# Substitutions in a nanobody directed at a Bacteroidales MPN domain protein

The nanobody covers a patch of strands and adjoining helix, bordered by loops, on an MPN domain-containing protein from Bacteroidales. All structures and binding outcomes described here are computational estimates, and none has been measured.

Target sequence: MQIRSSQDIAKVMAVAFEDCMEHHEEVSVLFLNRQNRVLGISTISKGGMNEATVDIRIILQTALKVHSAGIALSHNHPAGTALPSSQDIELTRKIKMGCQAIGIDLLDHLIITSDSYSSFADEGLL

Starting nanobody: QVQLVESGGGSVQAGGSLRLSCAASGQTSSIKVFGWFRQAPGKEREGVAALATSNGRTYYADSVKGRFTVSLDNAKNTVYLQMNSLKPEDTALYYCAADVTGDVLSLEPEVYDYWGQGTQVTVSA

The two are predicted to dock like this:
């Protein structure tokens, strides 16, 4: 599948959170080539968006292993709000810095709920 | 080391169904992702479906989504590909693959460490 918008990312990621949407937070990463085609998806945390459960080194290592040109980050909010926390914003910034250092793009970060999603890129937070 | 053996291939008319099996042996606890791939004559090998062993999550190629289902029997170390509503363009040699180094649901063949020998699926019009 080729990614052209945040809606395309949300569509691919909706299946990843189907089992946990209202129960607990999970974090997943979508890996893309230079043509924005999906190379794969990985679930990297079952404990939410924080430094204790999200290992940036594993994200970057995996991105390199599959020859990514870009990645998209997503996680769900069981509480039903698609608004990012300050922790979400800070960790996203660190991941973006890491991607830039190794020559890949962080294309977006989606926060997904049962009813909706928000996109860091669409909101100007990236 | 991991060994993979596919079975269940055969000939079927369009609209029919087949279930492929892939029995894993050896160091099977190291397998993080199973993948199904296929290769038609004169074409490159393409990814069909993938399954992560840690959470059972799956990812499908657009061409097979809604028709094919991948599943895992942990007790038997066997991954299955249920293929429904088969079309002539599904005709190919089908391969099972295993990734023991990463945890990425991927349709890219270079991600996978171990491969089976393949089982032929032929769908006639």
């Amino acid at each position: 599948m080729q990614i052209r918008s945040s809606q395309d990312i949300a569509k691919v990621m909706a299946v990843a959170f189907e089992d946990c949407m209202e129960h607990h937070e999970e974090v997943s990463v979508l890996f893309l080539n230079r043509q924005n085609r999906v190379l794969g998806i990985s679930t990297i945390s079952k404990g939410g968006m924080n430094e204790a459960t999200v290992d940036i080194r594993i994200i970057l290592q995996t991105a390199l292993k599959v020859h990514s040109a870009g990645i998209a980050l997503s996680h769900n909010h069981p509480a039903g709000t698609a608004l990012p926390s300050s922790q979400d914003i800070e960790l996203t910034r660190k991941i973006k810095m890491g991607c830039q250092a190794i020559g890949i793009d962080l294309l977006d970060h989606l926060i997904i709920t049962s009813d909706s999603y928000s996109s860091f890129a669409d909101e100007g937070l990236l | 080391q991991v060994q993979l053996v596919e079975s269940g291939g055969g000939s079927v008319q369009a609209g029919g169904s087949l279930r492929l099996s892939c029995a894993a042996s050896g160091q099977t606890s190291s397998i993080k992702v199973f993948g199904w791939f296929r290769q038609a004559p004169g074409k490159e090998r393409e990814g069909v479906a993938a399954l992560a062993t840690s959470n059972g999550r799956t990812y499908y190629a657009d061409s097979v989504k809604g028709r094919f289902t991948v599943s895992l029997d942990n007790a038997k170390n066997t991954v299955y590909l249920q293929m429904n509503s088969l079309k002539p363009e599904d005709t190919a040699l089908y391969y099972c693959a295993a990734d023991v180094t990463g945890d990425v649901l991927s349709l890219e063949p270079e991600v996978y460490d171990y491969w089976g020998q393949g089982t032929q699926v032929t769908v006639s019009a």

Numbering runs sequentially along each chain and follows no antibody scheme. In the starting model, the binder's CDR3 lies against the target strand from Leu39 to Ser42 and the helix end bearing Lys65 and Val66, while CDR2 reaches target Ala16, Glu26, Val38 and Thr43. Each mutant is built on, and compared with, the working design, meaning the best sequence up to that point.

## E110H

Glu110 in the binder's CDR3 only grazes target His67. Replacing it with histidine is predicted to be very helpful, and the mutant becomes the working design. His110 rests against target His67 and hydrogen-bonds to it and to the backbone of Lys65 and Val66. The ring probably suits this helix end because it offers both a flat surface and polar nitrogens. Elsewhere, binder Val104 gains contact with target Thr62, and binder Arg57 trades packing on target Ala16 for a salt bridge to Asp19.

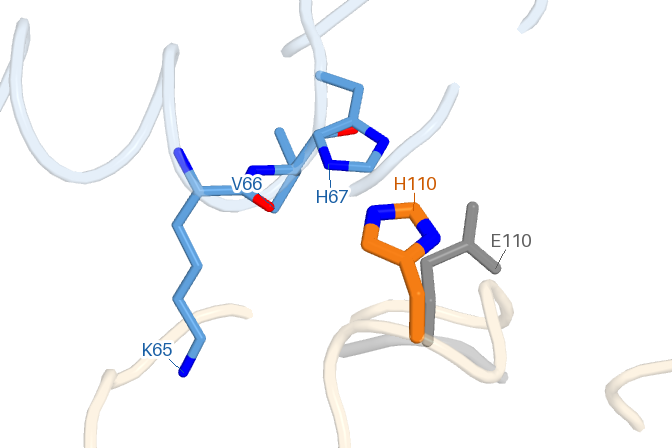
E110H beside target Lys65, Val66 and His67, with the old side chain in gray, the new one in orange and target residues in blue. These views use one predicted model apiece and draw its polar contacts as dashes; only those that persist from model to model count as bonds in the text.

## D99W and T101W

Tryptophan replaces two CDR3 residues that engage target Lys65, Asp99 through a salt bridge and Thr101 through a hydrogen bond. The pair is predicted to be harmful and is dropped. Trp101 lies against target Gln61 and Lys65, but Trp99 makes little contact, and both polar links are gone. Aromatic bulk seems a poor exchange for pairing with the lysine's charge.

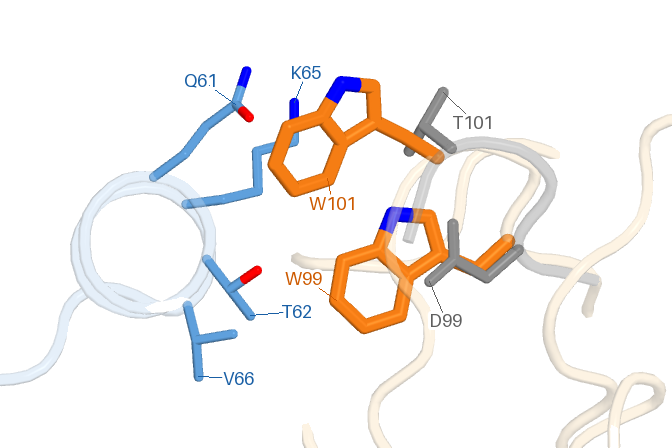
D99W and T101W with target Gln61, Thr62, Lys65 and Val66.

## L105M

Leu105 in CDR3 shares a main-chain hydrogen bond with target Ile41. Methionine here is predicted to be helpful and joins the working design. Met105 keeps that bond and packs against Ile41, perhaps because its flexible, unbranched chain adapts well to the strand surface. Binder His110 also exchanges its hydrogen bond to target Val66 for a packing contact.

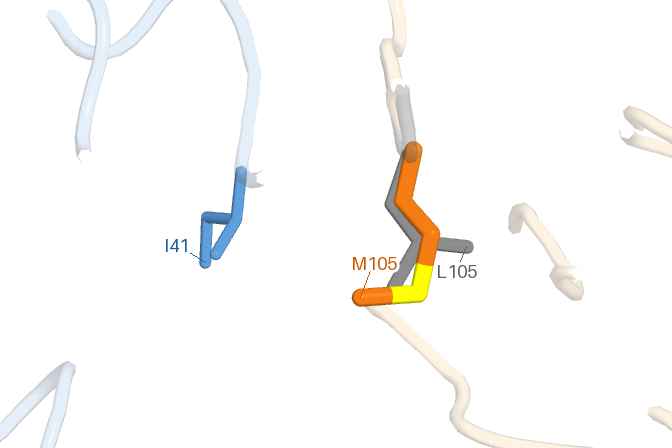
L105M next to target Ile41.

## S106P

Ser106 in CDR3, which hydrogen-bonds to the backbone of target Leu39, becomes proline. This substitution is predicted to be severely harmful, and serine stays. The mutant cannot be placed reliably on the target, so its contacts are unknown. Proline has neither a hydroxyl nor an amide hydrogen, and its ring restricts the backbone, so it may both remove the bond and distort the loop.

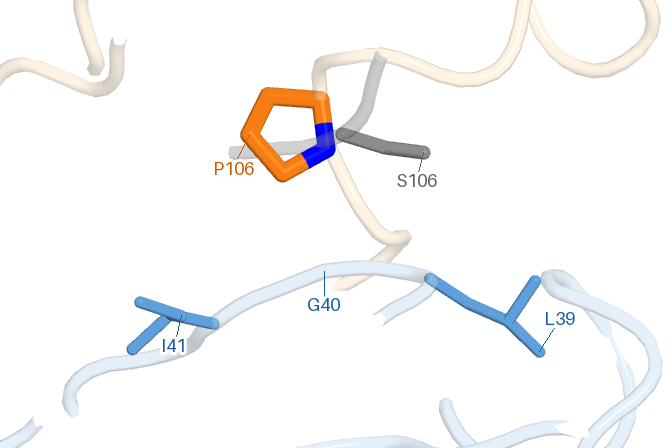
S106P laid onto the earlier design's pose, with target Leu39, Gly40 and Ile41.

## S106G and L107F

This mutant changes binder Ser106, bonded to the backbone of target Leu39, to glycine, and Leu107, which only brushes Leu39, to phenylalanine. It is predicted to be very harmful and is set aside. Gly106 loses the hydrogen bond, Phe107 adds no real contact, and binder His110 loses its hydrogen bond to target His67. A missing hydroxyl and a looser loop are plausible causes, although phenylalanine may contribute.

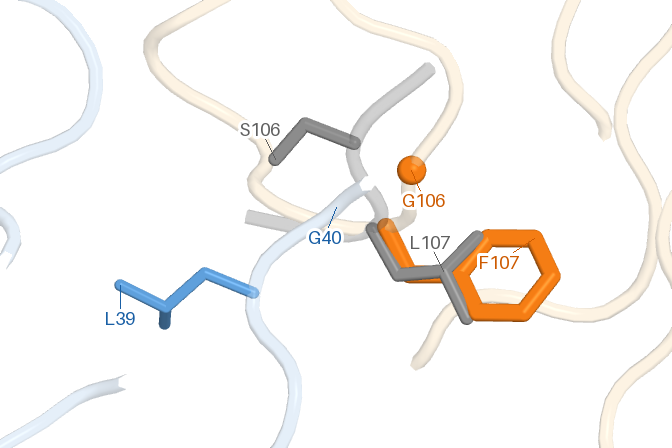
S106G and L107F alongside target Leu39 and Gly40.

## D103L

Asp103 in CDR3 uses its backbone to hydrogen-bond to target Ser42. Leucine in its place is predicted to be harmful, so aspartate remains. Leu103 preserves the bond and even adds packing against target Ile58. The contacts therefore do not explain the result.

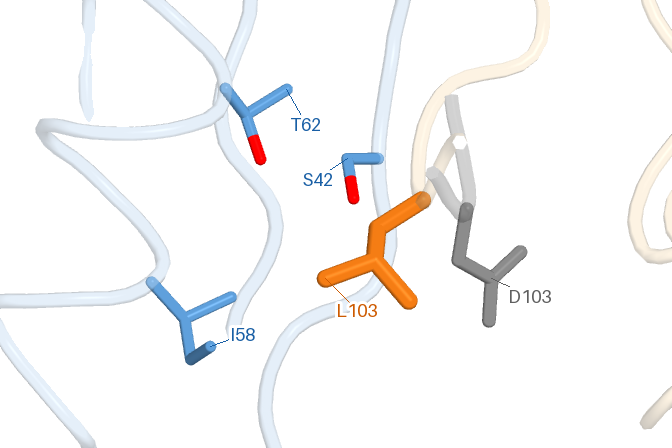
D103L with target Ser42, Ile58 and Thr62.

## D99W

Binder Asp99, the salt-bridge partner of target Lys65, now changes to tryptophan alone. The change is predicted to be harmful and is not kept. Trp99 leans on target Val66, but the salt bridge disappears, as does the bond from binder His110 to the Lys65 backbone. This suggests that a compact acid serves better here than added nonpolar surface.

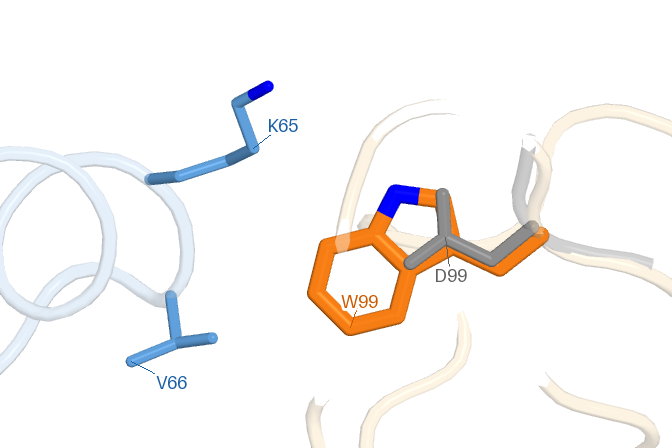
D99W near target Lys65 and Val66.

## K32N and H110E

Lys32 in CDR1, which has no stable target contact, becomes asparagine, while binder His110, which engages target Lys65, Val66 and His67, returns to glutamate. Together they are predicted to be strongly harmful, and neither is retained. Neither new residue holds a steady contact with the target. Loss of the histidine's interactions is the likeliest cause, though an indirect effect of K32N cannot be excluded.

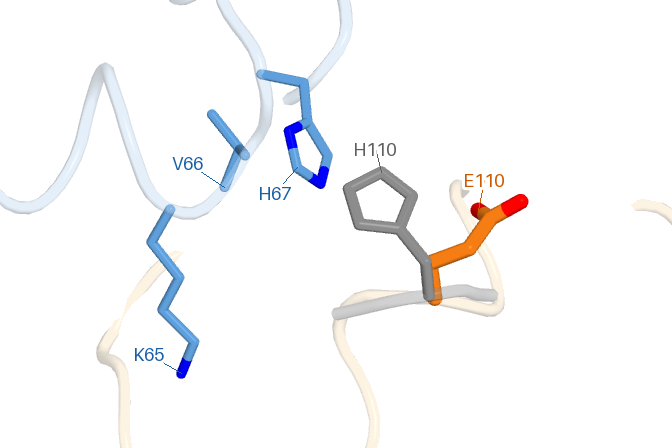
H110E with target Lys65, Val66 and His67.

## M105Y

Binder Met105 lies against target Ile41 and bonds to it backbone to backbone. Tyrosine at this position is predicted to be harmful, leaving methionine in place. Tyr105 makes the same contacts, so they offer no explanation, though a rigid ring may fit the strand less comfortably.

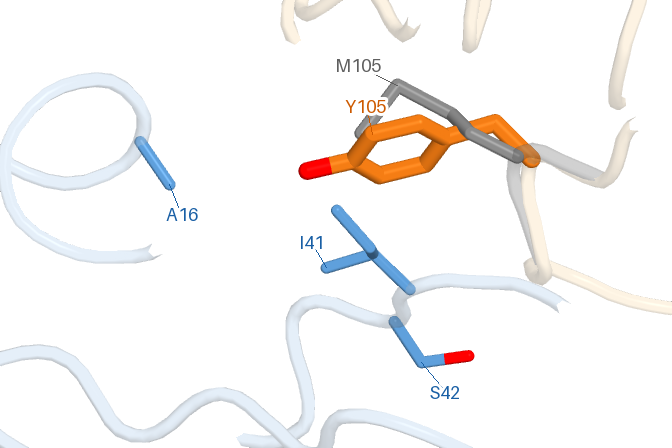
M105Y among target Ala16, Ile41 and Ser42.

## Y59R and D99E

Arginine replaces CDR2 Tyr59, which covers target Val38 and Ile41, and glutamate replaces binder Asp99, which pairs with target Lys65. The combination is predicted to be harmful and is discarded. Glu99 maintains the salt bridge, whereas Arg59 only skims the strand. Replacing a ring with a charge over nonpolar residues probably costs packing, but contacts around Lys65 also shift, so the longer acid may share responsibility.

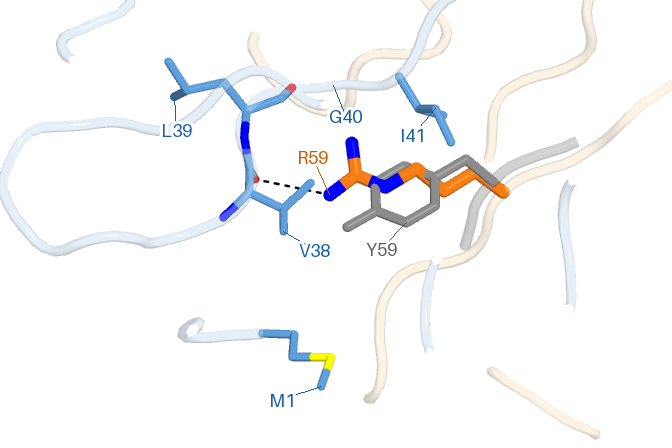
Y59R with target Met1, Val38, Leu39, Gly40 and Ile41.

## T101V and V111I

In CDR3, Thr101 hydrogen-bonds to target Lys65 and Val111 sits against target Val66. Changing them to valine and isoleucine, respectively, is predicted to be highly harmful, and the working design stands. Val101 cannot form the side-chain bond, while Ile111 contacts both Lys65 and Val66. The lost hydroxyl or crowding by the larger isoleucine could be responsible, and this mutant does not separate them.

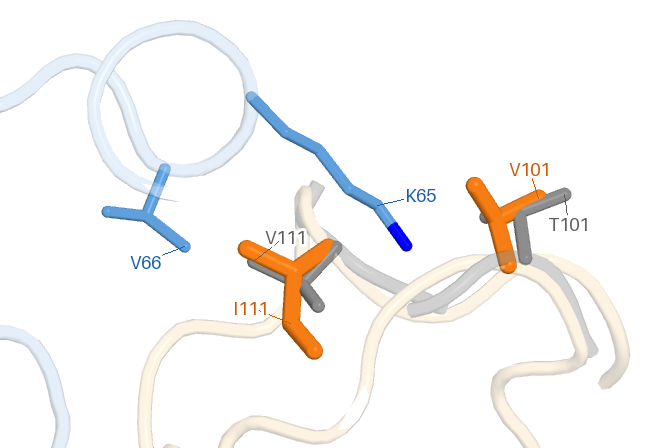
T101V and V111I beside target Lys65 and Val66.

## G102I and S106T

Gly102 in CDR3, which scarcely reaches target Lys65, becomes isoleucine, and binder Ser106, bonded to the backbone of target Leu39, becomes threonine. The pair is predicted to be helpful, and both enter the working design. Ile102 spreads across Gln61, Thr62 and Lys65 of the target helix, Thr106 conserves the hydrogen bond, and binder Val111 gains contact with Lys65. The new helix packing is a plausible source of the gain, but neither substitution is tested alone.

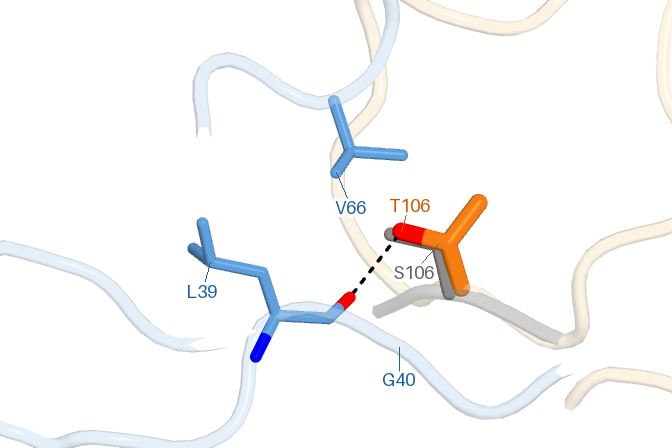
S106T with target Leu39, Gly40 and Val66.

## H110E

Binder His110, which hydrogen-bonds to target Lys65 and His67 and packs against Val66 and His67, reverts to glutamate as a single change. The reversion is predicted to be harmful, so histidine stays. Glu110 makes only a glancing contact with His67, supporting the inference that the histidine's bonds and packing matter at this helix end.

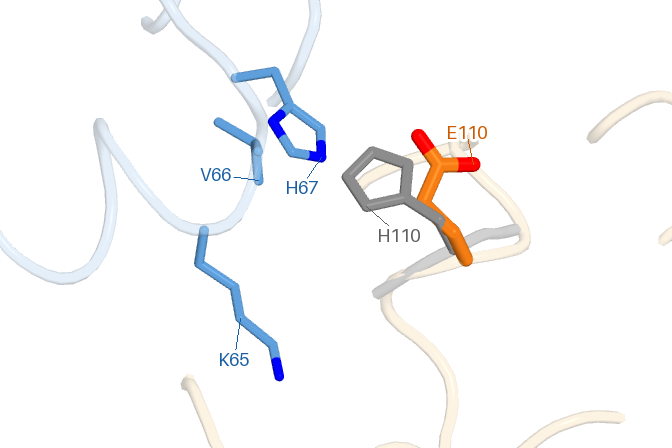
H110E near target Lys65, Val66 and His67.

## H110R

The same binder histidine, in contact with target Lys65, Val66 and His67, is next exchanged for arginine. This is predicted to be harmful and is not adopted. Arg110 still bonds to and lies against His67, but lets go of Lys65 and Val66, and binder Ile102 and Val111 lose some helix packing. Reaching His67 appears insufficient, and the compact histidine ring may be better shaped to engage the helix end as well.

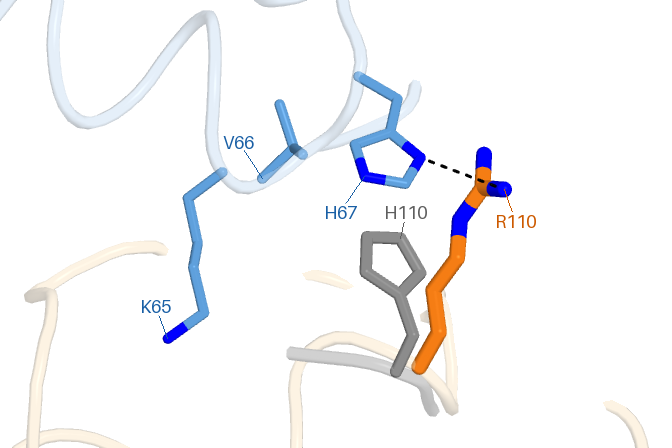
H110R with target Lys65, Val66 and His67.

## T101K

In the current working design, binder Thr101 has only marginal contact with target Lys65. Lysine here is predicted to be harmless, leaving modelled binding about unchanged, and threonine is kept. Lys101 finds no lasting partner and probably points into solvent, which suggests that this side chain contributes little in this background.

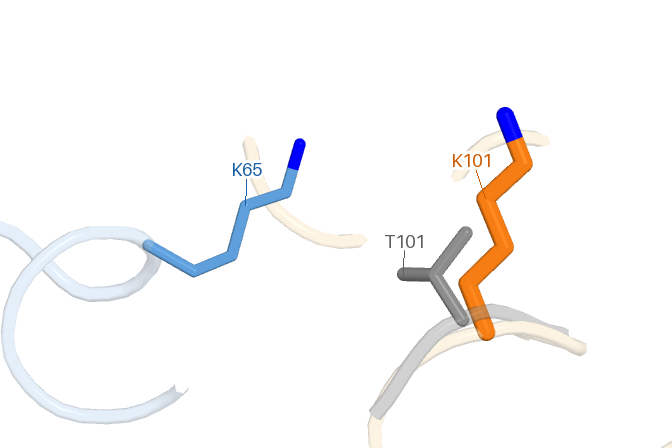
T101K and target Lys65.

## V111N

Binder Val111 nestles against target Lys65 and Val66. Its replacement by asparagine is predicted to be harmful and is not carried forward. Asn111 still touches Val66 and gains a hydrogen bond to the Lys65 backbone, but binder His110 loses its own bond to that backbone and its packing on Val66. The amide may compete with its neighbor for the same partner.

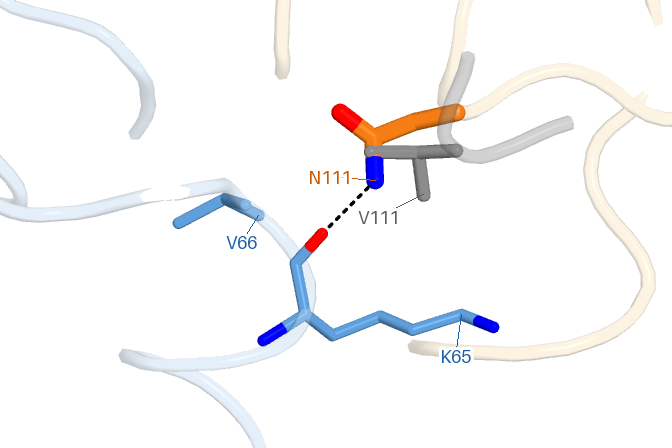
V111N next to target Lys65 and Val66.

## The design with G102I, L105M, S106T and E110H

The best design overall carries these four substitutions. It is predicted to bind far better than the starting nanobody, and its interface is modelled with confidence.

Final sequence: QVQLVESGGGSVQAGGSLRLSCAASGQTSSIKVFGWFRQAPGKEREGVAALATSNGRTYYADSVKGRFTVSLDNAKNTVYLQMNSLKPEDTALYYCAADVTIDVMTLEPHVYDYWGQGTQVTVSA

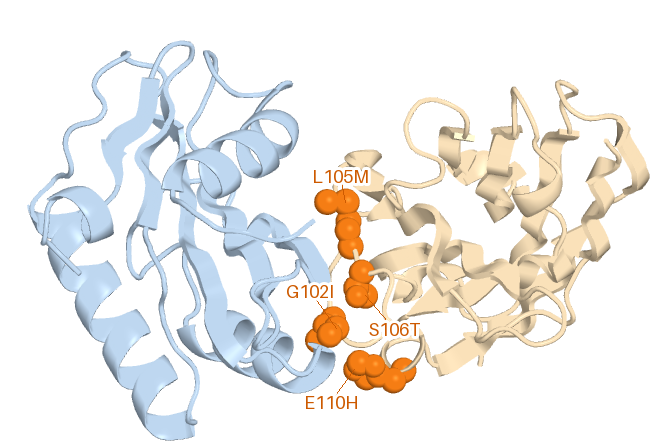
The whole final complex, with the target in pale blue, the binder in pale orange and the side chains that differ from the start as orange spheres.

At the target helix and its end, the predictions favor histidine at binder position 110, a small nonpolar valine at 111 and aspartate at 99 to pair with target Lys65. Isoleucine at 102, introduced together with Thr106, extends the packing along the helix, while position 101 tolerates lysine once Ile102 and Thr106 are present.

Along the target strand, they favor backbone hydrogen bonds from binder Asp103 and Met105, a flexible nonpolar side chain at 105 and a small hydroxyl-bearing one at 106. Binder Tyr59 supplies aromatic cover for target Val38 and Ile41. Other binder residues contribute contacts but are never varied: Val104 packs between strands and helix, Glu108 lies on target Leu39, Asn55 bonds to target Thr43, and Arg57 pairs with target Asp19 and Glu26.

In the binder, the predictions disfavor proline at 106, large aromatics at 99 and 105, leucine at 103, glutamate or arginine at 110, and asparagine at 111. Overall, they favor added contact that leaves the existing links to the target's Lys65 and Leu39 intact, although extra contact alone does not ensure a gain.